# Tuning a Nanobody Against RNA Polymerase Subunit Sigma-54

The target was RNA polymerase subunit sigma-54 from unclassified Betaproteobacteria.

Target sequence: MQIPLQITIRDFSHSPALSSRIREKAEKLQDLHPGIVSCRVTVEELGKHQRHGHHFRARVDVRIPGKELVAHHEDEDAFAALREAFDSVRRQLEEAARPTRREIKARSPVGSA

Starting nanobody, numbered sequentially along the chain: QVQLQESGGGLVQPGGSLRLSCSASGSNFSPDLMGWYRQALGKQRELVANIDRDGTTKYIDSVKGRFTISRDNAKNMVYLQMNSLKPEDTAVYFCNALIKPLPGSLTLNQYWGQGTQVTVSS

Co-folded model of the target and the binder:
């Protein structure tokens, strides 16, 4: 099943390598979590001075039935910010796949893997 | 309204060649990134090749030297030339593209084709 992916690049020149990486990460996420309905990714440059290069914010917004999972991270490297944001959403997806707190109270707690 | 349509799949003998085409309709064709993916029966979909707006190409190891991705912006087409085909190349091939919906848009939308079957019969 194909999911909608939307990529928004703000305040800096588009890098085809960045778009390729976003598509790759979204595809891997969907392979692990077939319940994903859509994925939206925004990468924005903050600050443009020559002192130490650029500062970037990446936001990853993933929808599953009945829920929206969002993370964002900042880094001087757009690829690092993107990686961290995707890792955070992946962890949220793993947590959302666990039984609810009410279900957990009805049986032994389950540890995070 | 953007639609990708693959064509050029078919049945071919080992060692043969096919050329897959992908046409875009529903907006100006200016993909920032285009790729070909394939999915063999019972397997996960895998990237085969990418080509970006600058013409930079990337291939998975198993197709390097045999497959060539290219684009023709004047015809709104992207192509995958597949030479020296092997039975292991048998799969449904999907076109994938990241396309701005309007000129000047900050947003890229991902689009998939319906797929075209490539069968390499031994």
């Amino acid at each position: 099943m194909q999911i909608p992916l939307q990529i928004t690049i703000r305040d800096f020149s588009h890098s085809p390598a960045l778009s390729s990486r976003i598509r790759e990460k979204a595809e891997k996420l969907q392979d692990l979590h077939p319940g994903i309905v859509s994925c939206r990714v925004t990468v924005e440059e903050l600050g443009k001075h020559q002192r130490h290069g650029h500062h970037f914010r990446a936001r990853v917004d993933v929808r599953i039935p009945g829920k929206e999972l969002v993370a964002h991270h900042e880094d001087e490297d757009a690829f690092a910010a993107l990686r961290e944001a995707f890792d955070s959403v992946r962890r949220q997806l793993e947590e959302a796949a666990r039984p609810t707190r009410r279900e957990i109270k009805a049986r032994s707690p389950v540890g995070s893997a | 309204q953007v639609q990708l349509q693959e064509s050029g799949g078919g049945l071919v003998q080992p060692g043969g060649s096919l050329r897959l085409s992908c046409s875009a309709s529903g907006s100006n064709f200016s993909p920032d990134l285009m790729g070909w993916y394939r999915q063999a029966l019972g397997k996960q979909r895998e990237l085969v090749a990418n080509i970006d707006r600058d013409g930079t190409t990337k291939y998975i190891d198993s197709v390097k030297g045999r497959f060539t991705i290219s684009r023709d912006n004047a015809k709104n087409m992207v192509y995958l030339q597949m030479n020296s085909l092997k039975p292991e190349d048998t799969a449904v091939y999907f076109c994938n593209a990241l396309i701005k919906p309007l000129p000047g848009s900050l947003t890229l939308n991902q689009y998939w084709g319906q797929g075209t079957q490539v069968t390499v019969s031994s």

All structures and binding effects here were predicted by a model, and experiments might show otherwise.

## 1. L106H/L108I

Predicted affinity increased with L106H/L108I, which became the working design. Both CDR3 positions kept their backbone hydrogen bonds to a target strand, 106 with I9 and 108 with I7. Histidine traded leucine's contact with target R10 for another hydrogen bond to the I9 backbone. That bond, or isoleucine's preference for strands, may have helped.

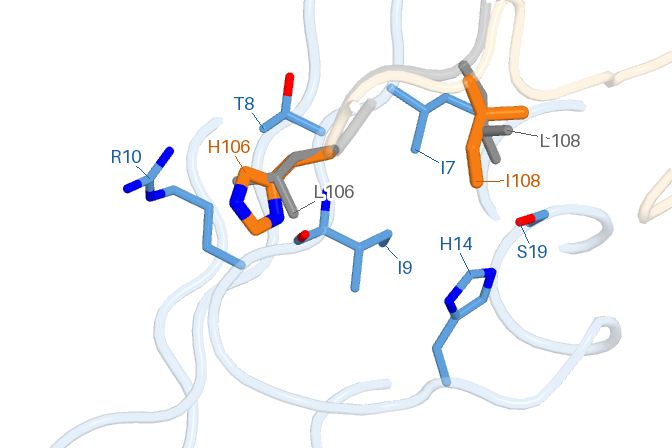
L106H/L108I beside target I7, I9 and R10, with old side chains gray, new ones orange and target residues blue. Dashes in these pictures mark polar contacts in a single prediction; some don't hold up in repeat predictions, and the text doesn't count them.

## 2. D52L/D54N/N109Y

The mutant D52L/D54N/N109Y increased predicted affinity and was carried forward. In CDR2, leucine lay against target P16 as aspartate had, plausibly a better match for that nonpolar ring, while position 54 lost its P16 contact. In CDR3, tyrosine rested on target Q6, which asparagine had only grazed. No single replacement could be credited.

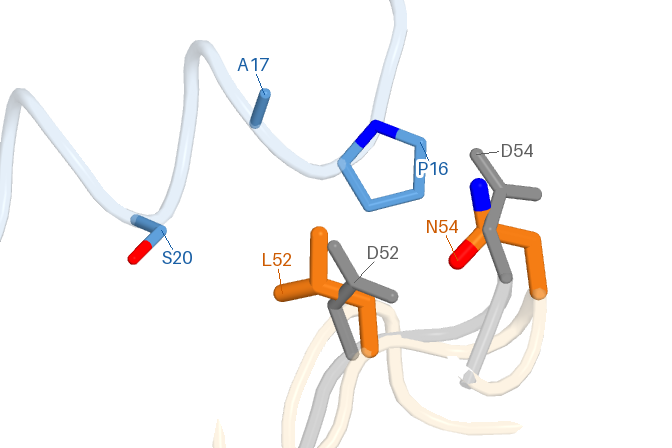
D52L/D54N near target P16, A17 and S20.

## 3. L52Y/I108F

With L52Y/I108F, predicted affinity decreased sharply, and the working design stood. Tyrosine still met target P16, and phenylalanine added contact with target H14. However, binder K58 lost its salt bridge to target E24, and binder L98 shifted from target S19 and R23 to I7. The larger rings may have unsettled the fit along the target helix.

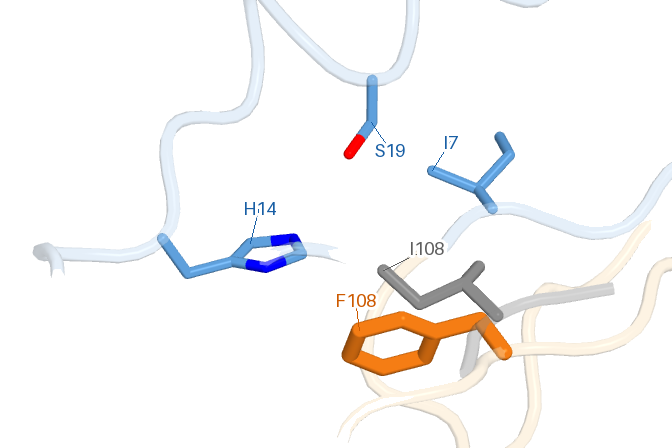
I108F with target I7, H14 and S19.

## 4. D32M/I108M

D32M/I108M decreased predicted affinity and was dropped. In CDR1, D32 had hydrogen-bonded to target H14 and S19, whereas methionine merely brushed H14. Binder M108 kept the backbone bond to target I7 and added packing there, which apparently did not make up for the lost polar contacts.

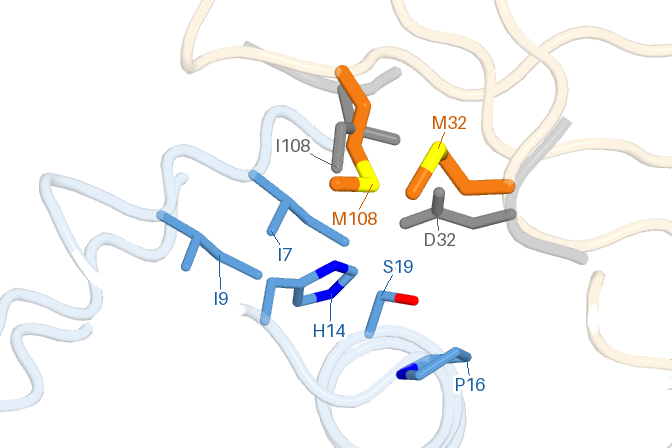
D32M/I108M beside target I7, H14 and S19.

## 5. D32E/H106G/Y109N

A large decrease in predicted affinity followed D32E/H106G/Y109N. The longer acid at 32 lost the hydrogen bonds to target H14 and S19, and asparagine at 109 kept little of tyrosine's contact with target Q6. Glycine preserved the backbone bond to target I9. Either loss could have mattered, and the mutant was set aside.

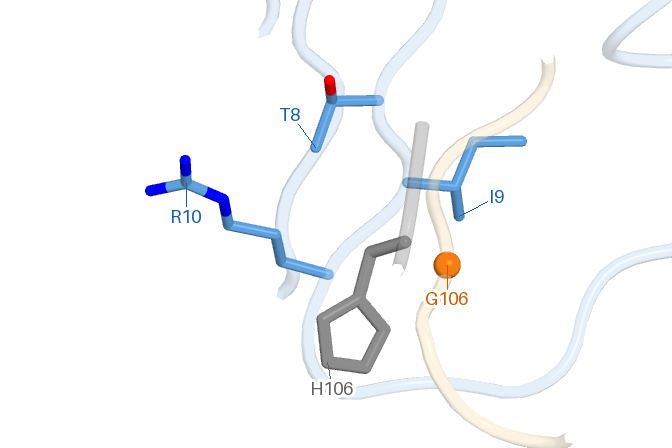
H106G alongside target T8, I9 and R10.

## 6. D32E/L33E/Q110Y

Predicted affinity decreased greatly for D32E/L33E/Q110Y, which was not kept. In the working design, binder L33 had leaned on target S20 and R23, and binder Q110 had paired with the backbone of target L5. The mutant could not be placed reliably, so its contacts offered no explanation.

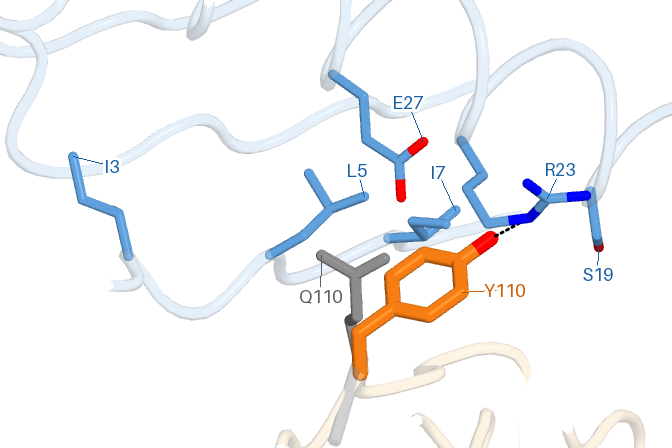
Q110Y with target L5, R23 and E27.

## 7. F29I/H106G

F29I/H106G left predicted affinity essentially unchanged and was not adopted. Neither residue at CDR1 position 29 engaged the target steadily, and glycine retained the backbone bond to target I9. The histidine side chain therefore seemed dispensable, as might be expected where the main chain does the pairing.

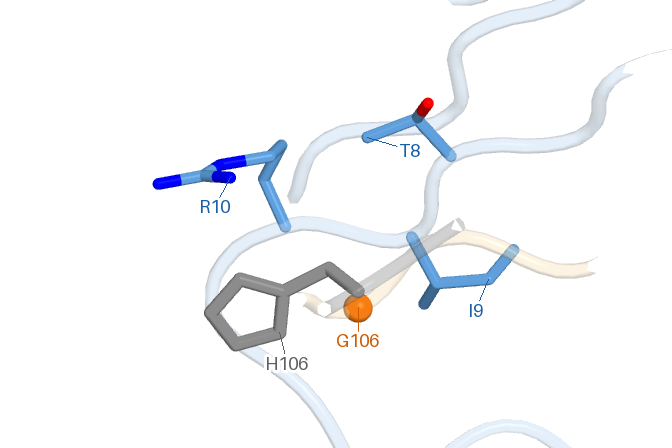
H106G next to target T8, I9 and R10.

## 8. D32S/I108S

The pair D32S/I108S decreased predicted affinity steeply and was discarded. No dependable bound arrangement emerged. Serine lacks both aspartate's charge and isoleucine's nonpolar bulk, so it may have weakened the bonds to target H14 and S19, the pairing at target I7, or both.

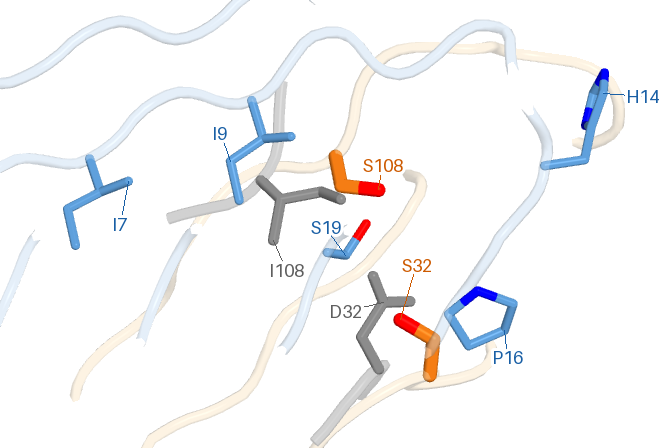
D32S/I108S near target I7, H14 and S19.

## 9. N50D/L52Y/R53L

For the CDR2 mutant N50D/L52Y/R53L, predicted affinity decreased, leaving the working design in place. Aspartate turned faint contacts into a hydrogen bond to target S20 and a salt bridge to target R23. Tyrosine stayed on target P16, while position 53 lost its light touch there. Binder R45 gained a salt bridge to target E27, but binder Y37 and K58 lost their links to target E27 and E24, respectively. New charge pairs evidently did not guarantee a net gain.

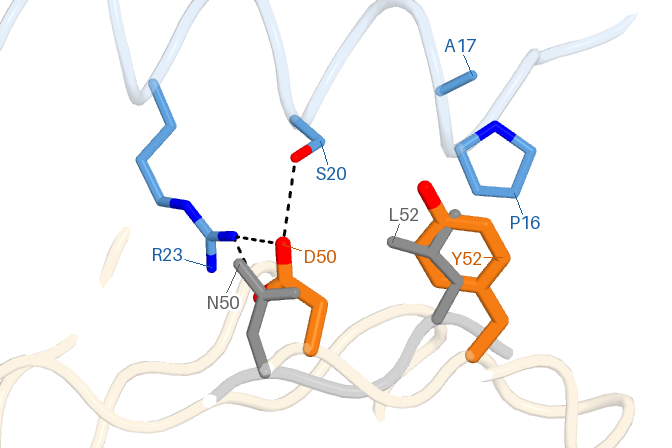
N50D/L52Y beside target P16, S20 and R23.

## 10. L52N/L98F/H106K

L52N/L98F/H106K brought a large decrease in predicted affinity and was rejected. In CDR3, L98 had sat against target S19 and R23, where a rigid ring might not fit. With the mutant's placement uncertain, the loss of leucine beside target P16 or the added charge at 106 could not be excluded.

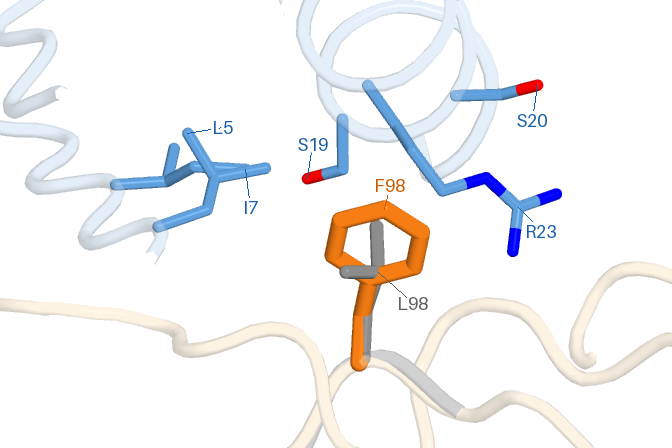
L98F overlaid on the earlier design's pose, near target I7, S19 and R23.

## 11. N96R/I108L

Predicted affinity decreased markedly with N96R/I108L, and neither replacement was kept. Binder N96 had hydrogen-bonded to target R23, so arginine would bring like charges together. This seemed a likelier cause than restoring the original leucine at 108, although there was no trustworthy complex to confirm it.

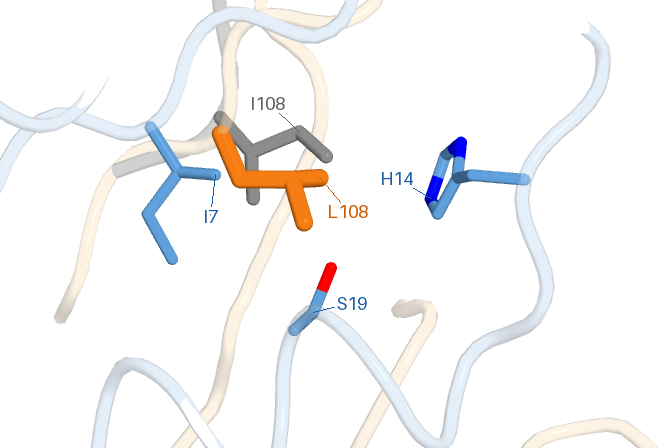
I108L superimposed on the earlier design's pose, with target I7, H14 and S19.

## 12. D32E/L98R

The mutant D32E/L98R greatly decreased predicted affinity and was dropped. Its binding geometry was unresolved. Arginine at 98 would put a positive charge where leucine had touched target R23, suggesting repulsion, while glutamate may have disturbed the bonds to target H14 and S19.

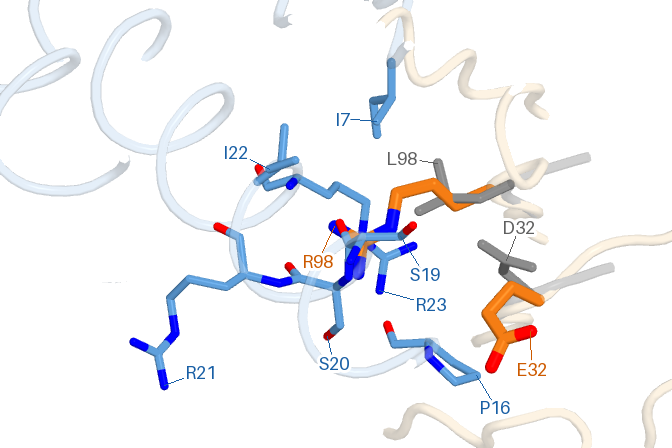
D32E/L98R laid over the earlier design's pose, near target P16, S19 and R23.

## 13. D32Q/I108R

With D32Q/I108R came a steep decrease in predicted affinity, and the working design remained. The replacements removed the acid near target H14 and put a long, charged side chain opposite nonpolar target I7. Either might have been costly, but the model gave no reliable complex to distinguish them.

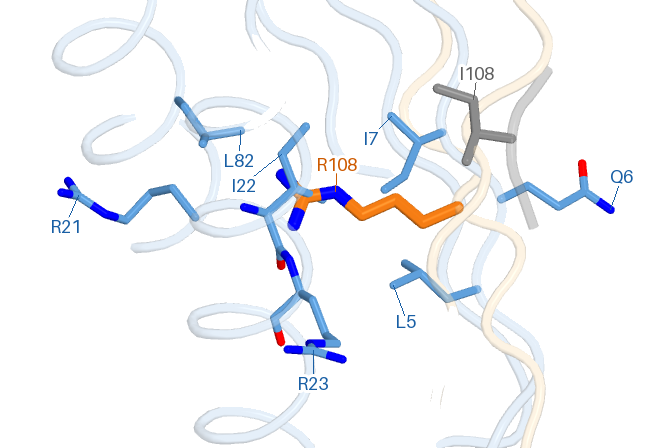
I108R mapped onto the earlier design's pose, with target L5, Q6 and I7.

## 14. H106W/I108Y

Predicted affinity decreased for H106W/I108Y, which was not retained. The backbone bonds to target I9 and I7 survived, and tryptophan added packing against target I9 and R10. Binder W112 moved from target Q2 to M1. These contacts did not readily explain the decrease.

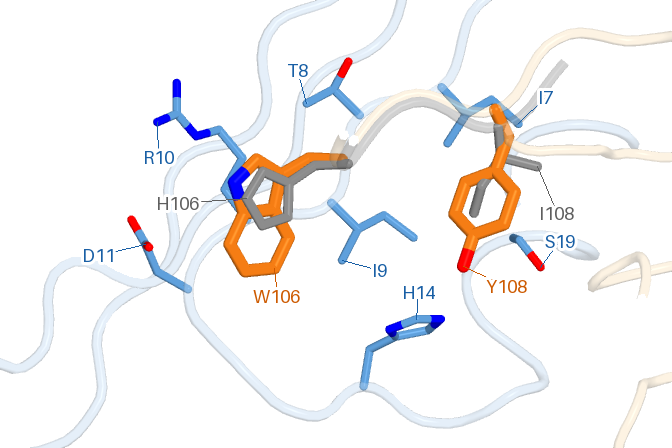
H106W/I108Y alongside target I7, I9 and R10.

## 15. S30V/L33E

S30V/L33E increased predicted affinity and became the working design. In CDR1, position 30 remained without a stable target contact. Leucine at 33 had simply rested against target S20 and R23, whereas glutamate hydrogen-bonded to S20 and formed a salt bridge with R23. This pairing probably drove the gain, though it was not tested alone. The increase came despite lost hydrogen bonds from binder N96 to target R23 and from binder Q110 to target L5.

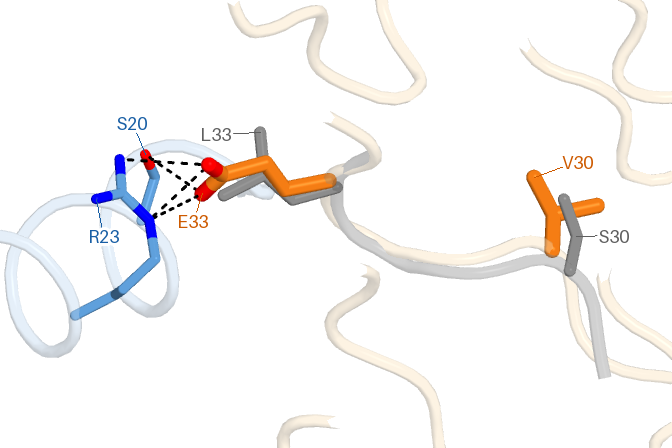
S30V/L33E with target S20 and R23.

## 16. R53D/L98W

A sharp decrease in predicted affinity ruled out R53D/L98W. In the working design, binder R53 had hydrogen-bonded to the backbone of target H14 and lain against target P16. Charge reversal may have broken those contacts, and tryptophan may have crowded target S19 and R23, but the mutant's position was too uncertain to tell.

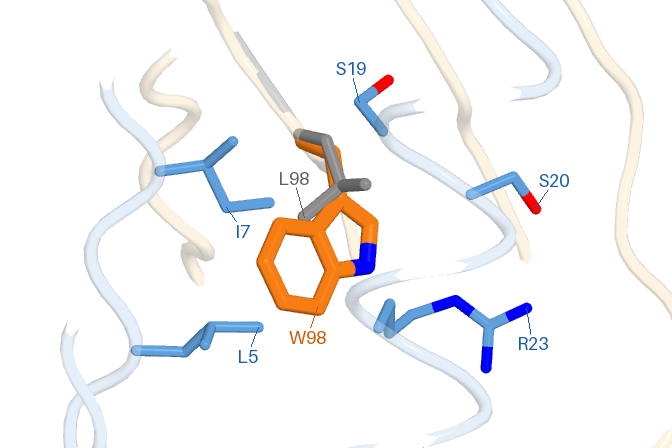
L98W overlaid on the earlier design's pose, beside target S19, S20 and R23.

## 17. D32E/K100R

Predicted affinity held roughly steady with D32E/K100R, so the working design stayed. Glutamate lost the hydrogen bonds to target H14 and S19, while arginine just reached H14, where lysine had made no lasting contact. Unless arginine compensated, D32E was tolerable here, suggesting that its companion replacements mattered more in mutants 5, 6 and 12.

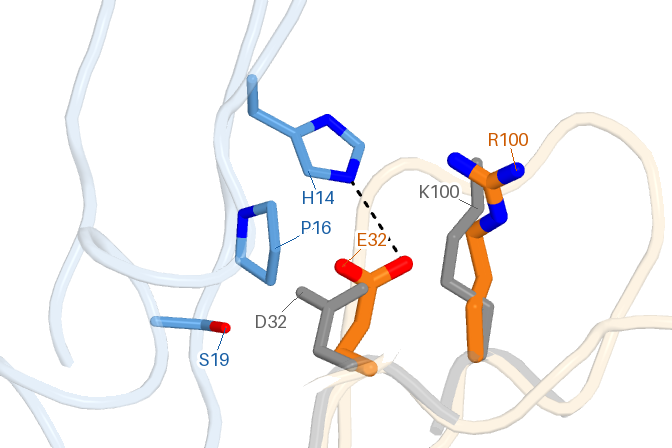
D32E/K100R near target H14, P16 and S19.

## 18. F29I/N50V/R53I

The mutant F29I/N50V/R53I decreased predicted affinity severely and was discarded. It could not be positioned with confidence. F29I had been tolerated in mutant 7, so suspicion fell on CDR2: valine removed a polar group near target S20 and R23, and isoleucine's side chain could not hydrogen-bond to target H14.

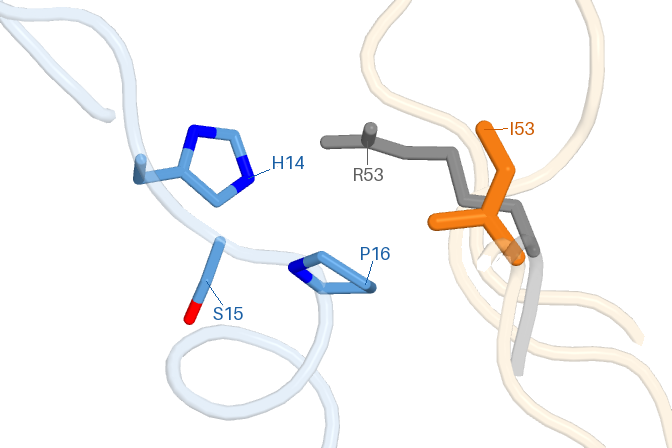
R53I superimposed on the earlier design's pose, with target H14, S15 and P16.

## 19. P31V/R53I

Predicted affinity decreased with P31V/R53I, which was not kept. Isoleucine lost the bond to the target H14 backbone and only skimmed P16, and binder D32 and L52 also lost some packing on the target helix. Position 31 had no stable target contact either way, although removing proline could have loosened CDR1.

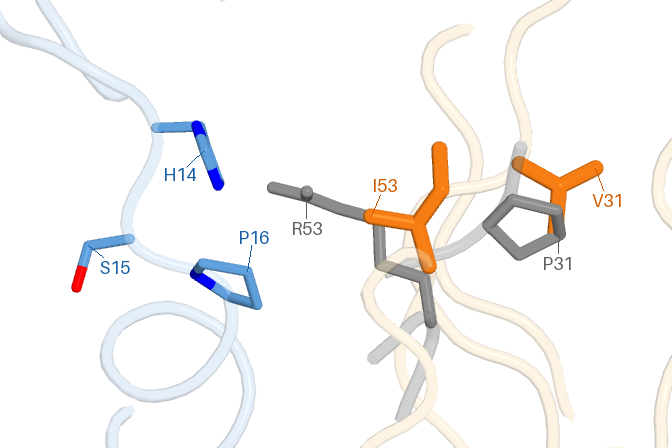
P31V/R53I beside target H14, S15 and P16.

## What the predictions favored

The best design was mutant 15, carrying S30V/L33E/D52L/D54N/L106H/L108I/N109Y, with predicted affinity far above that of the starting nanobody.

Final sequence: QVQLQESGGGLVQPGGSLRLSCSASGSNFVPDEMGWYRQALGKQRELVANILRNGTTKYIDSVKGRFTISRDNAKNMVYLQMNSLKPEDTAVYFCNALIKPLPGSHTIYQYWGQGTQVTVSS

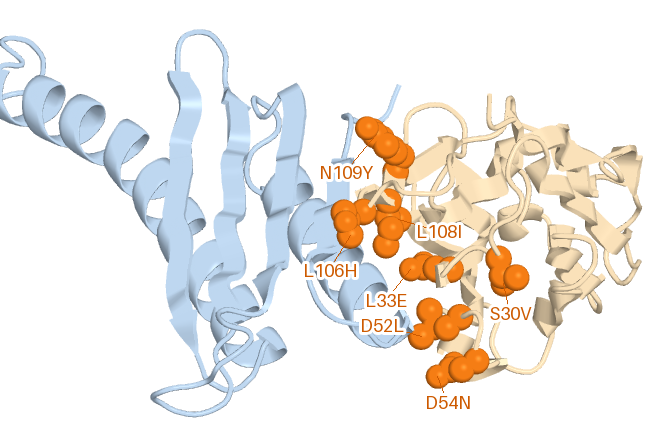
The final complex, with the target pale blue, the binder pale orange and side chains changed from the start as orange spheres.

The predictions favored a binder that held both a strand and a helix of the target. Along the strand, binder positions 106 and 108 paired through their backbones with target I9 and I7, while binder T107 hydrogen-bonded to target T8 and binder Y109 covered target Q6. Histidine or glycine served at 106. Isoleucine appeared preferable at 108, though it was never replaced alone.

Along the helix, the favored binder offered an acid at 32 near target H14 and S19, glutamate at 33 for target S20 and R23, leucine at 52 against target P16, and arginine at 53 for the target H14 backbone. Leucine at 98 fitted against target S19 and R23, while binder Y37 and K58 supplied polar partners for target R23, E27 and E24.

Judging from combined replacements, the predictions argued against arginine at 96 or 98 near target R23, aromatic rings at 52, 98 or 108, neutral residues at 32, and loss of binder R53. Added contacts were no assurance of higher predicted affinity.